Target, a GrpB family protein: MSSESGRNFGLGVGNKCVTLAVPNARWQEAYALEAAAIRKALGDISLDIQHIGSTSIPSIKAKPIIDIAVAVRRFDDGLACIRPMEEIGYCYVGTELVPDDHIFGRDIEGETRTHLVHIVEYNSTNWNRWLLFRDRLRAHPDLALAYEMLKIDLAGKYADNRAAYTASKKDFIEKVLAASGK

Starting binder: QSPEEIAEEVFEEIRELIKDEPNPFKAMRKVLAIVKKLDLSKEIKKLVIELFLEDLGFEDYDFFDFDEYNV

Modelled complex:
Amino acid sequence: MSSESGRNFGLGVGNKCVTLAVPNARWQEAYALEAAAIRKALGDISLDIQHIGSTSIPSIKAKPIIDIAVAVRRFDDGLACIRPMEEIGYCYVGTELVPDDHIFGRDIEGETRTHLVHIVEYNSTNWNRWLLFRDRLRAHPDLALAYEMLKIDLAGKYADNRAAYTASKKDFIEKVLAASGK
Amino acid sequence: QSPEEIAEEVFEEIRELIKDEPNPFKAMRKVLAIVKKLDLSKEIKKLVIELFLEDLGFEDYDFFDFDEYNV
């Protein structure tokens, strides 16, 4: 059984498809708590820690999973993060899902999927793209709303064709990233 | 048989292989290891991975995604 929403900050998803949750002001609080834990666990290995993904954009619905980016000096320094992250409850997923990204996922006992951590090289393509996308949606409520509406619309239209769903979201993301003076 | 139909069959076969793993992140790690070894096109491997991303509840994976996975 999921814990009270106040105790889990409204985080966690079930074992199957999860619908978008309304924005929860406590997601920023949950991020801050976890970022502090990660900084303590990694010490000087972590150069910067940032809230990314849809829960970092306060005005839109999101699946209630906190995405966190952690910058390290060199990509292979992410290997040194495995044991410290596992000691605070993370599972290392690896680098095969997203190139140049050490992915870790946290699953609180009795709860599912509350945090996803991306350990990447500082100033890498991933680092810069994730922060740029976040910053643009934060600064442009019209883009944030368009992204939210796209996700809602696609979930309704492409329940049976996930490839089309993925492709349409990717196209939107690339347009947002390209808009600022390429 | 379309790439989507092949991917759905592969998805169900892999899902059966990993059904006893309750941790979705460990499950995804197992999925990636299995898919990497399959003799399938990159198009079909991508479709299988995307089915598991939705099934396991990952959000914004396209935001972190590239044209191809490392599988």

All structures and binding outcomes here are in silico predictions from a model, not measurements.

## Design 1

Problem: The starting binder is the first template, the design to beat. What do Pro22→Lys in a loop and Glu54→Asp in helix 3 do to it?

Solution: The result is a better predicted binder and becomes the template. Position 22 has no lasting target contact either way, and the shorter acid at 54 still only grazes target Arg162. Elsewhere, binder Met28 settles against target Val93, while binder Asp55 loses its salt bridge to target Lys16. The changed residues' own contacts do not explain the gain.

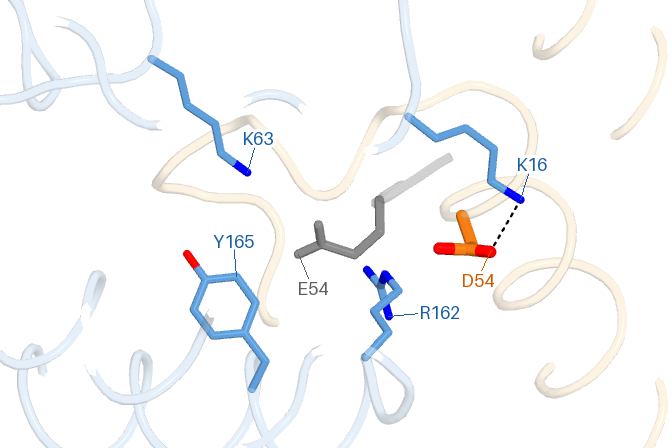
Glu54→Asp near target Arg162 and Tyr165, with the old side chain gray, the new one orange and target residues blue. Here and below, any dashes link polar atoms that lie close in one sampled model; a bond that most other predictions lack is treated as absent in the text.

## Design 2

Problem: How does the template respond to Pro24→Lys in helix 2 and Phe64→Leu in the long C-terminal loop?

Solution: It becomes a better predicted binder, and both changes are kept. Pro24 rested on target Arg113, whereas Lys24 forms a salt bridge with target Asp107. Phe64 lay against target Leu97 and Val98; the smaller leucine only brushes Val98, Ile103 and Leu116. The new charge pair plausibly helps, though neither change is tested alone.

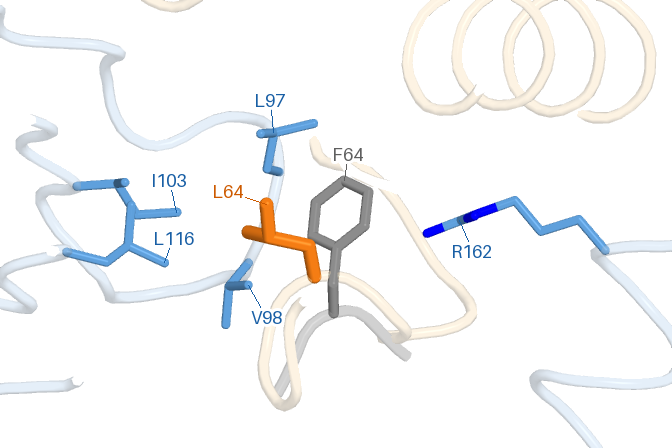
Phe64→Leu among target Leu97, Val98, Ile103 and Leu116.

## Design 3

Problem: What follows from Leu32→Ala in helix 2 and Phe63→His in the C-terminal loop?

Solution: This is a poorer predicted binder, so the template stays. Alanine keeps Leu32's contact with target Glu96 but cannot reach Leu97, which binder Leu53 also leaves. His63 retains most of the phenylalanine's target neighbours, including Ile52, His118 and Trp130. Uncovering the hydrophobic Leu97 may be the cost, although the more polar ring could contribute.

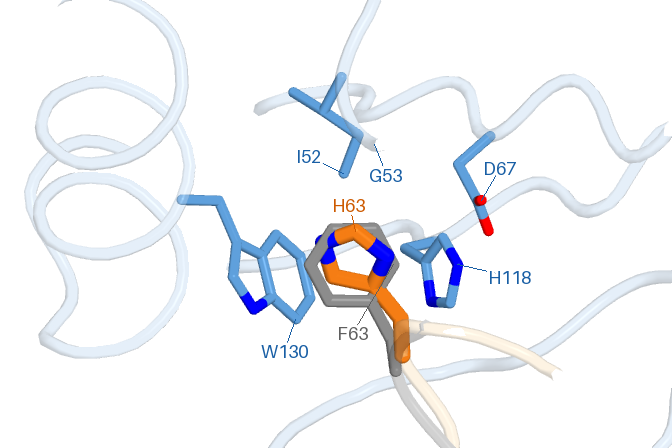
Phe63→His beside target Ile52, Asp67, His118 and Trp130.

## Design 4

Problem: What happens with Lys24→Ile in helix 2 and Asp67→Glu in the C-terminal loop?

Solution: The pair makes a poorer predicted binder and is dropped. Ile24 leans on target Arg113 in place of the salt bridge to Asp107. The longer Glu67 reaches target Lys170, where the aspartate had no stable partner. However, the binder shifts and its Asp62 parts from target Lys151, so the new salt bridge apparently does not repay those lost.

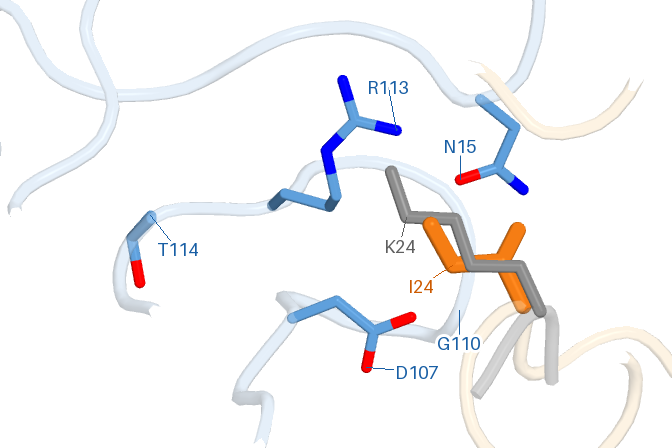
Lys24→Ile near target Asp107, Arg113 and Thr114.

## Design 5

Problem: How do Met28→Gln in helix 2 and Asp65→Glu in the C-terminal loop fare?

Solution: They give a far poorer predicted binder, and the template stands. Met28 sat against target Val93, while Gln28 meets Leu97 in a different binding arrangement. Glu65 loses the aspartate's contact with target Thr166. A polar amide may suit this hydrophobic patch badly, or the longer acid may fit the loop less well.

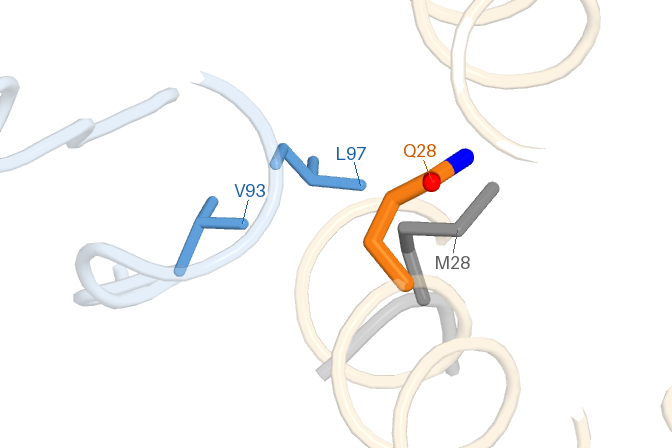
Met28→Gln with target Val93 and Leu97.

## Design 6

Problem: What is the effect of Glu50→Met in helix 3 and Asp62→Pro in the C-terminal loop?

Solution: A far poorer predicted binder results, and neither change is kept. Asp62 hydrogen-bonded to target Ser54 and Tyr147 and paired with Lys151, despite the like charge of target Asp67 nearby. Proline cannot reproduce that network and, as the binder shifts, lands by target Arg129, Trp130, Ile173 and Leu177. Position 50 moves from target Arg162 to Thr166 and Ala167. Losing the aspartate's polar anchor is a likely cause.

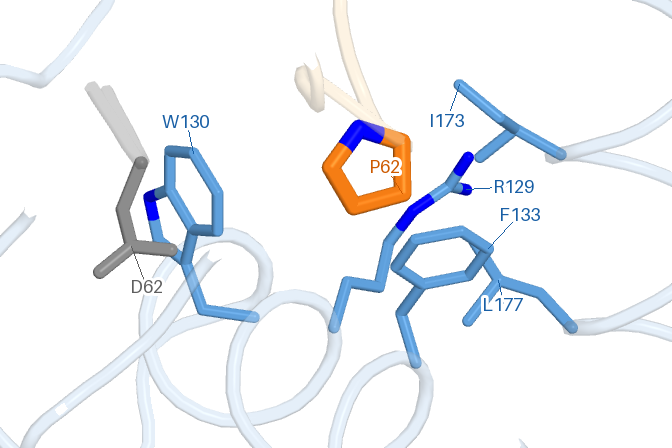
Asp62→Pro near target Arg129, Trp130, Ile173 and Leu177, with the old binder laid onto the new pose.

## Design 7

Problem: Within helix 2, what do Phe25→Tyr and Leu32→Arg do?

Solution: They yield a far poorer predicted binder, leaving the template as it is. Phe25 nestled against target Cys91, Val93, Gly105, Arg106, Asp107 and Leu116. With the binder docked differently, Tyr25 keeps only Cys91 and Asp107 of these, hydrogen-bonding to Asp107 and Arg113. Arg32 gives up target Leu97 for a salt bridge to Glu96 and a hydrogen bond to the Val93 backbone. Polar bonds seem a poor substitute for hydrophobic contact here.

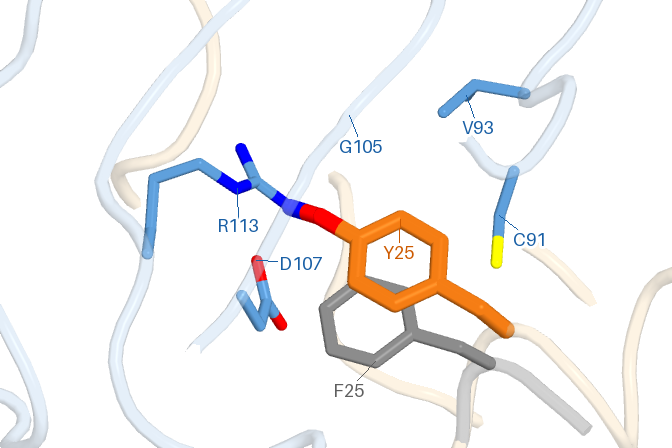
Phe25→Tyr near target Cys91, Val93, Asp107 and Arg113, with the old binder laid onto the new pose.

## Design 8

Problem: Where do Lys24→Gly in helix 2 and Phe66→Leu in the C-terminal loop lead?

Solution: They lead to a poorer predicted binder, which is set aside. Gly24 loses the salt bridge to target Asp107 and merely skims Arg113. Phe66 lightly touched target Leu97, Val98 and Thr166, but Leu66 has no consistent contact, and the binder shifts. The missing charge may matter, as may glycine's tendency to loosen a helix.

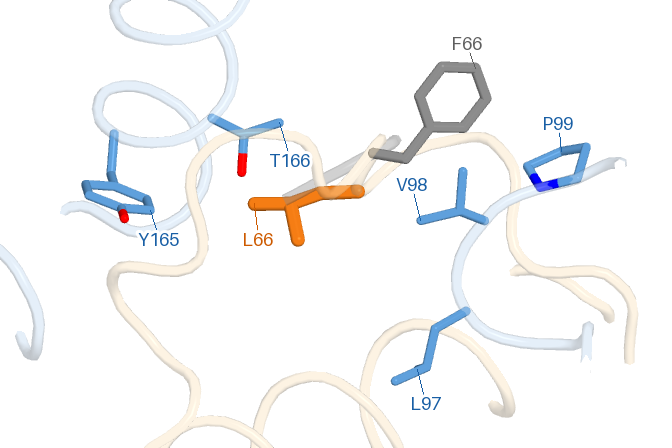
Phe66→Leu near target Leu97, Val98 and Thr166.

## Design 9

Problem: What comes of Leu53→Ser in helix 3 and Glu59→Thr in the C-terminal loop?

Solution: The design is a comparable predicted binder, so the template is retained. Leu53 lay against target Leu97 and Arg162, while serine just grazes Arg162. Position 59 stays peripheral, adding faint contact with target Lys63 and Tyr158 to that with Arg162. Both positions appear tolerant, unless the changes offset each other.

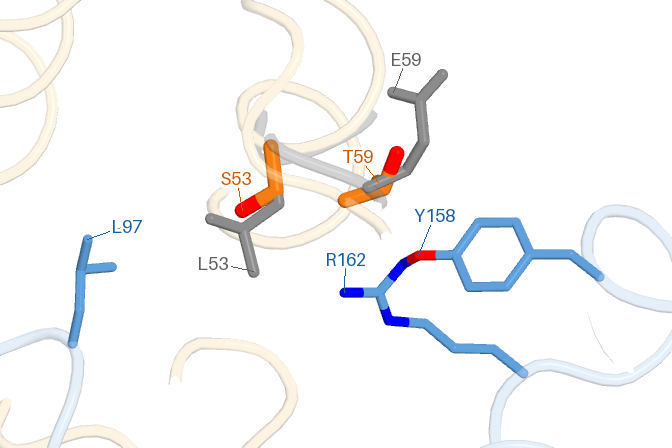
Leu53→Ser and Glu59→Thr near target Leu97, Tyr158 and Arg162.

## Design 10

Problem: What if Lys24→Pro in helix 2 accompanies Asp62→Pro in the C-terminal loop?

Solution: The outcome is a far poorer predicted binder, and both are discarded. Pro24 touches target Asp107 and Arg113 but offers no charge. The binder docks another way, with Pro62 glancing off target Ile173 and Glu174 instead of bonding to Ser54, Tyr147 and Lys151. Both designs with Pro62 fall sharply, which points to that change without isolating it.

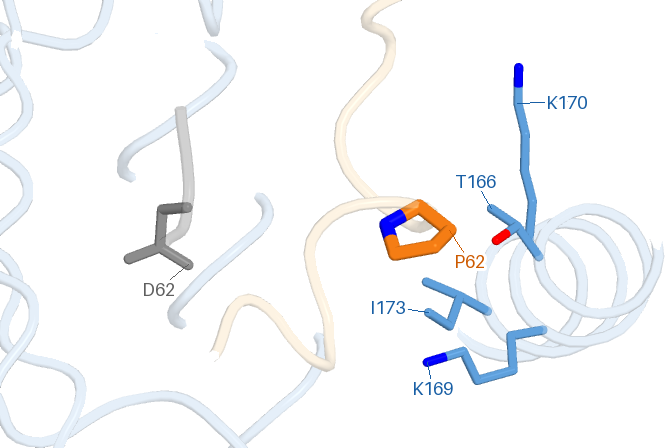
Asp62→Pro near target Lys169, Lys170 and Ile173, with the old binder laid onto the new pose.

## Design 11

Problem: How do Glu59→Ser and Phe63→Gly, both in the C-terminal loop, affect the template?

Solution: Together they make a better predicted binder, the new template. Ser59, like the glutamate, just brushes target Arg162. Gly63 gives up the ring's contacts with target Ile52, Gly53 and Trp130 and only skims the surface around His118. Nearby, binder Tyr61 trades target Leu116 for a hydrogen bond to Thr114. Binder Asp62 gains a salt bridge to target Lys169 but releases the Ser54 backbone, and binder Asp54 loses its bridge to target Arg162. Glycine's flexibility may let the loop settle more favorably, though Ser59 could share the credit.

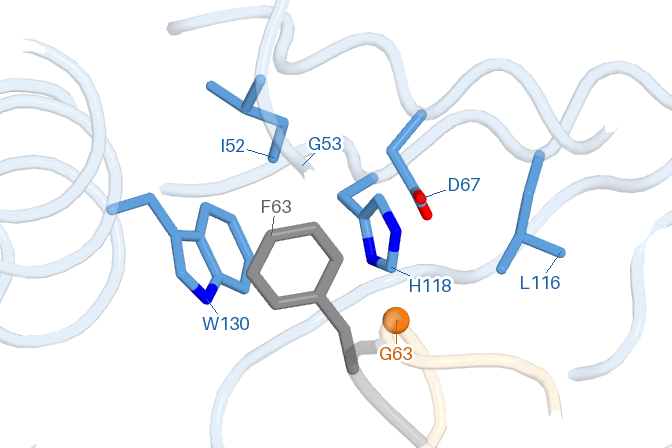
Phe63→Gly beside target Ile52, Asp67, His118 and Trp130.

## Design 12

Problem: Near the binder's C-terminus, what do Phe66→Pro and Tyr69→Ile bring?

Solution: They bring a poorer predicted binder and are not kept. Phe66 lay against target Val98 and Pro99, its backbone hydrogen-bonded to Arg162; proline instead meets Thr166. Tyr69 covered target Leu97 and also bonded to Arg162, whereas isoleucine only grazes Glu96 and Leu97. The binder shifts, perhaps because these rings and their links to Arg162 held its tail in place.

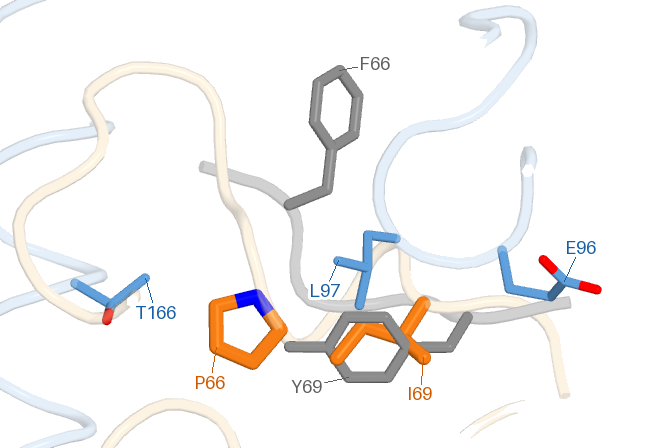
Phe66→Pro and Tyr69→Ile near target Glu96, Leu97 and Thr166, with the old binder laid onto the new pose.

## Design 13

Problem: How does the template take Phe25→Val in helix 2 and Tyr69→Gln in the C-terminal loop?

Solution: It becomes a far poorer predicted binder, so both are dropped. Val25 still touches target Cys91, Val93 and Gly105 but falls short of Arg106 and Thr114. Gln69 keeps neither of the tyrosine's target partners, Leu97 and Arg162. The binder adopts another orientation, suggesting that one or both aromatic rings help position it.

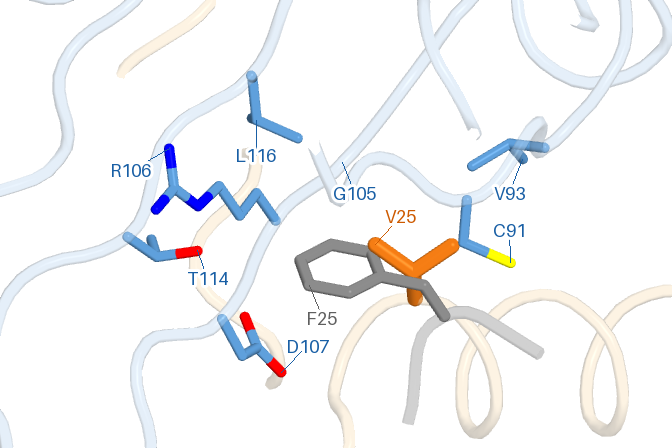
Phe25→Val among target Cys91, Val93, Gly105, Arg106 and Thr114.

## Design 14

Problem: What results from Arg29→Lys in helix 2 and Tyr69→Lys in the C-terminal loop?

Solution: This is a far poorer predicted binder, and the template holds. Lys29 preserves the hydrogen bond to the target's Tyr92 backbone and the contact with Val93, but no longer lies against Tyr92. Lys69 finds no lasting partner, and the binder shifts. Position 69 may be the larger problem, since lysine replaces the ring poorly on target Leu97 and shares the charge of Arg162.

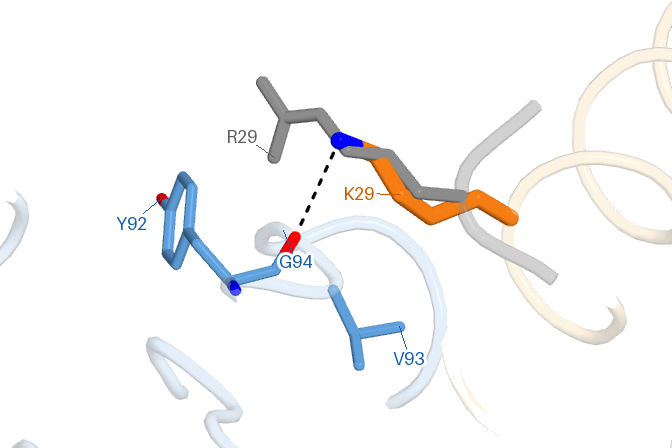
Arg29→Lys beside target Tyr92, Val93 and Gly94.

## Design 15

Problem: What do Gly63→Ala and Asp65→Phe do in the C-terminal loop?

Solution: A poorer predicted binder emerges and is not carried forward. Ala63 makes firmer contact than glycine, against target His118 and Trp130. Phe65, however, loses the aspartate's hydrogen bond to target Thr166 and salt bridge to Lys169, gaining nothing stable. Binder Asp62 also leaves Lys169, though it regains bonds to target Tyr147 and the Ser54 backbone. That lysine probably favors acidic partners, and alanine may also constrain the loop.

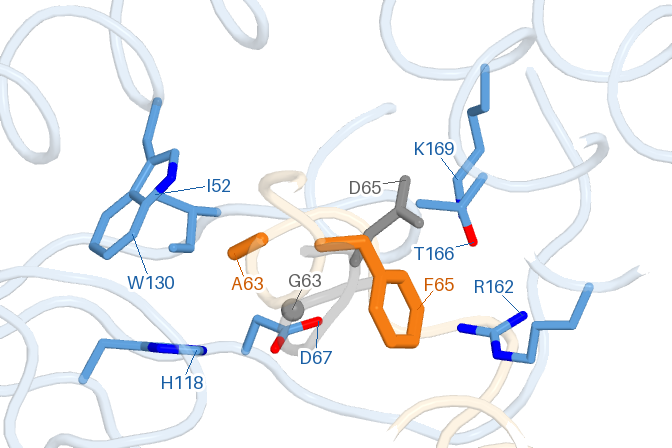
Asp65→Phe and Gly63→Ala near target His118, Trp130, Thr166 and Lys169.

## Design 16

Problem: In the same loop, how do Leu64→Ala and Tyr69→Phe fare?

Solution: They produce a poorer predicted binder, so the template stays. In the template, Leu64 sits against target Leu97, Ile103 and Leu116, with a backbone hydrogen bond to Arg162; alanine only skims Val98 and His118. Phe69 still covers Leu97 but lacks the hydroxyl for bonding to Arg162. The binder shifts, and either the lost hydrophobic bulk or the lost hydrogen bonds could be responsible.

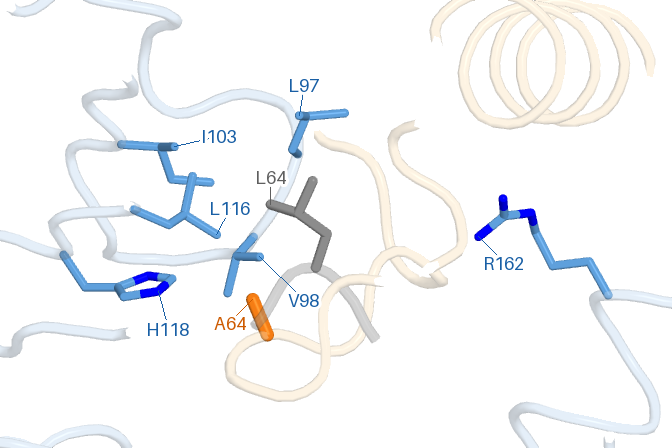
Leu64→Ala among target Leu97, Ile103, Leu116 and Arg162.

## The final design

Design 11 is the best overall, a far better predicted binder than the start, with a confidently modelled interface. It carries Pro22→Lys, Pro24→Lys, Glu54→Asp, Glu59→Ser, Phe63→Gly and Phe64→Leu.

Final binder: QSPEEIAEEVFEEIRELIKDEKNKFKAMRKVLAIVKKLDLSKEIKKLVIELFLDDLGFSDYDGLDFDEYNV

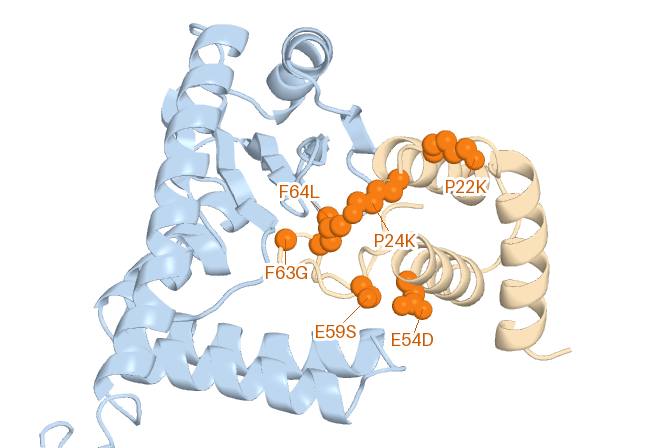
The final complex, with the target pale blue, the binder pale orange and side chains that differ from the start as orange spheres.

## What the target wants

Changes came in pairs, so single-position preferences are inferences. On binder helix 2, the predictions favor Lys24 opposite target Asp107, Phe25 against target Cys91, Val93 and Gly105, and hydrophobic Met28 and Leu32 over target Val93 and Leu97. Binder Arg29 bonds to the target's Tyr92 backbone.

In the binder's loop, they favor Asp62 and Asp65 facing the target's polar patch of Ser54, Lys151, Thr166 and Lys169, with a flexible glycine at 63. Binder Leu64, Phe66 and Tyr69 cover the hydrophobic surface around target Leu97 and Val98 while hydrogen-bonding to Arg162. Binder positions 53 and 59 look more forgiving.

The predictions disfavor proline at 62, removing the charge at 24 or 65, replacing Tyr69, and making Phe25, Met28 or Leu32 more polar. They also disfavor shrinking Phe25, Leu32, Leu64 or Phe66.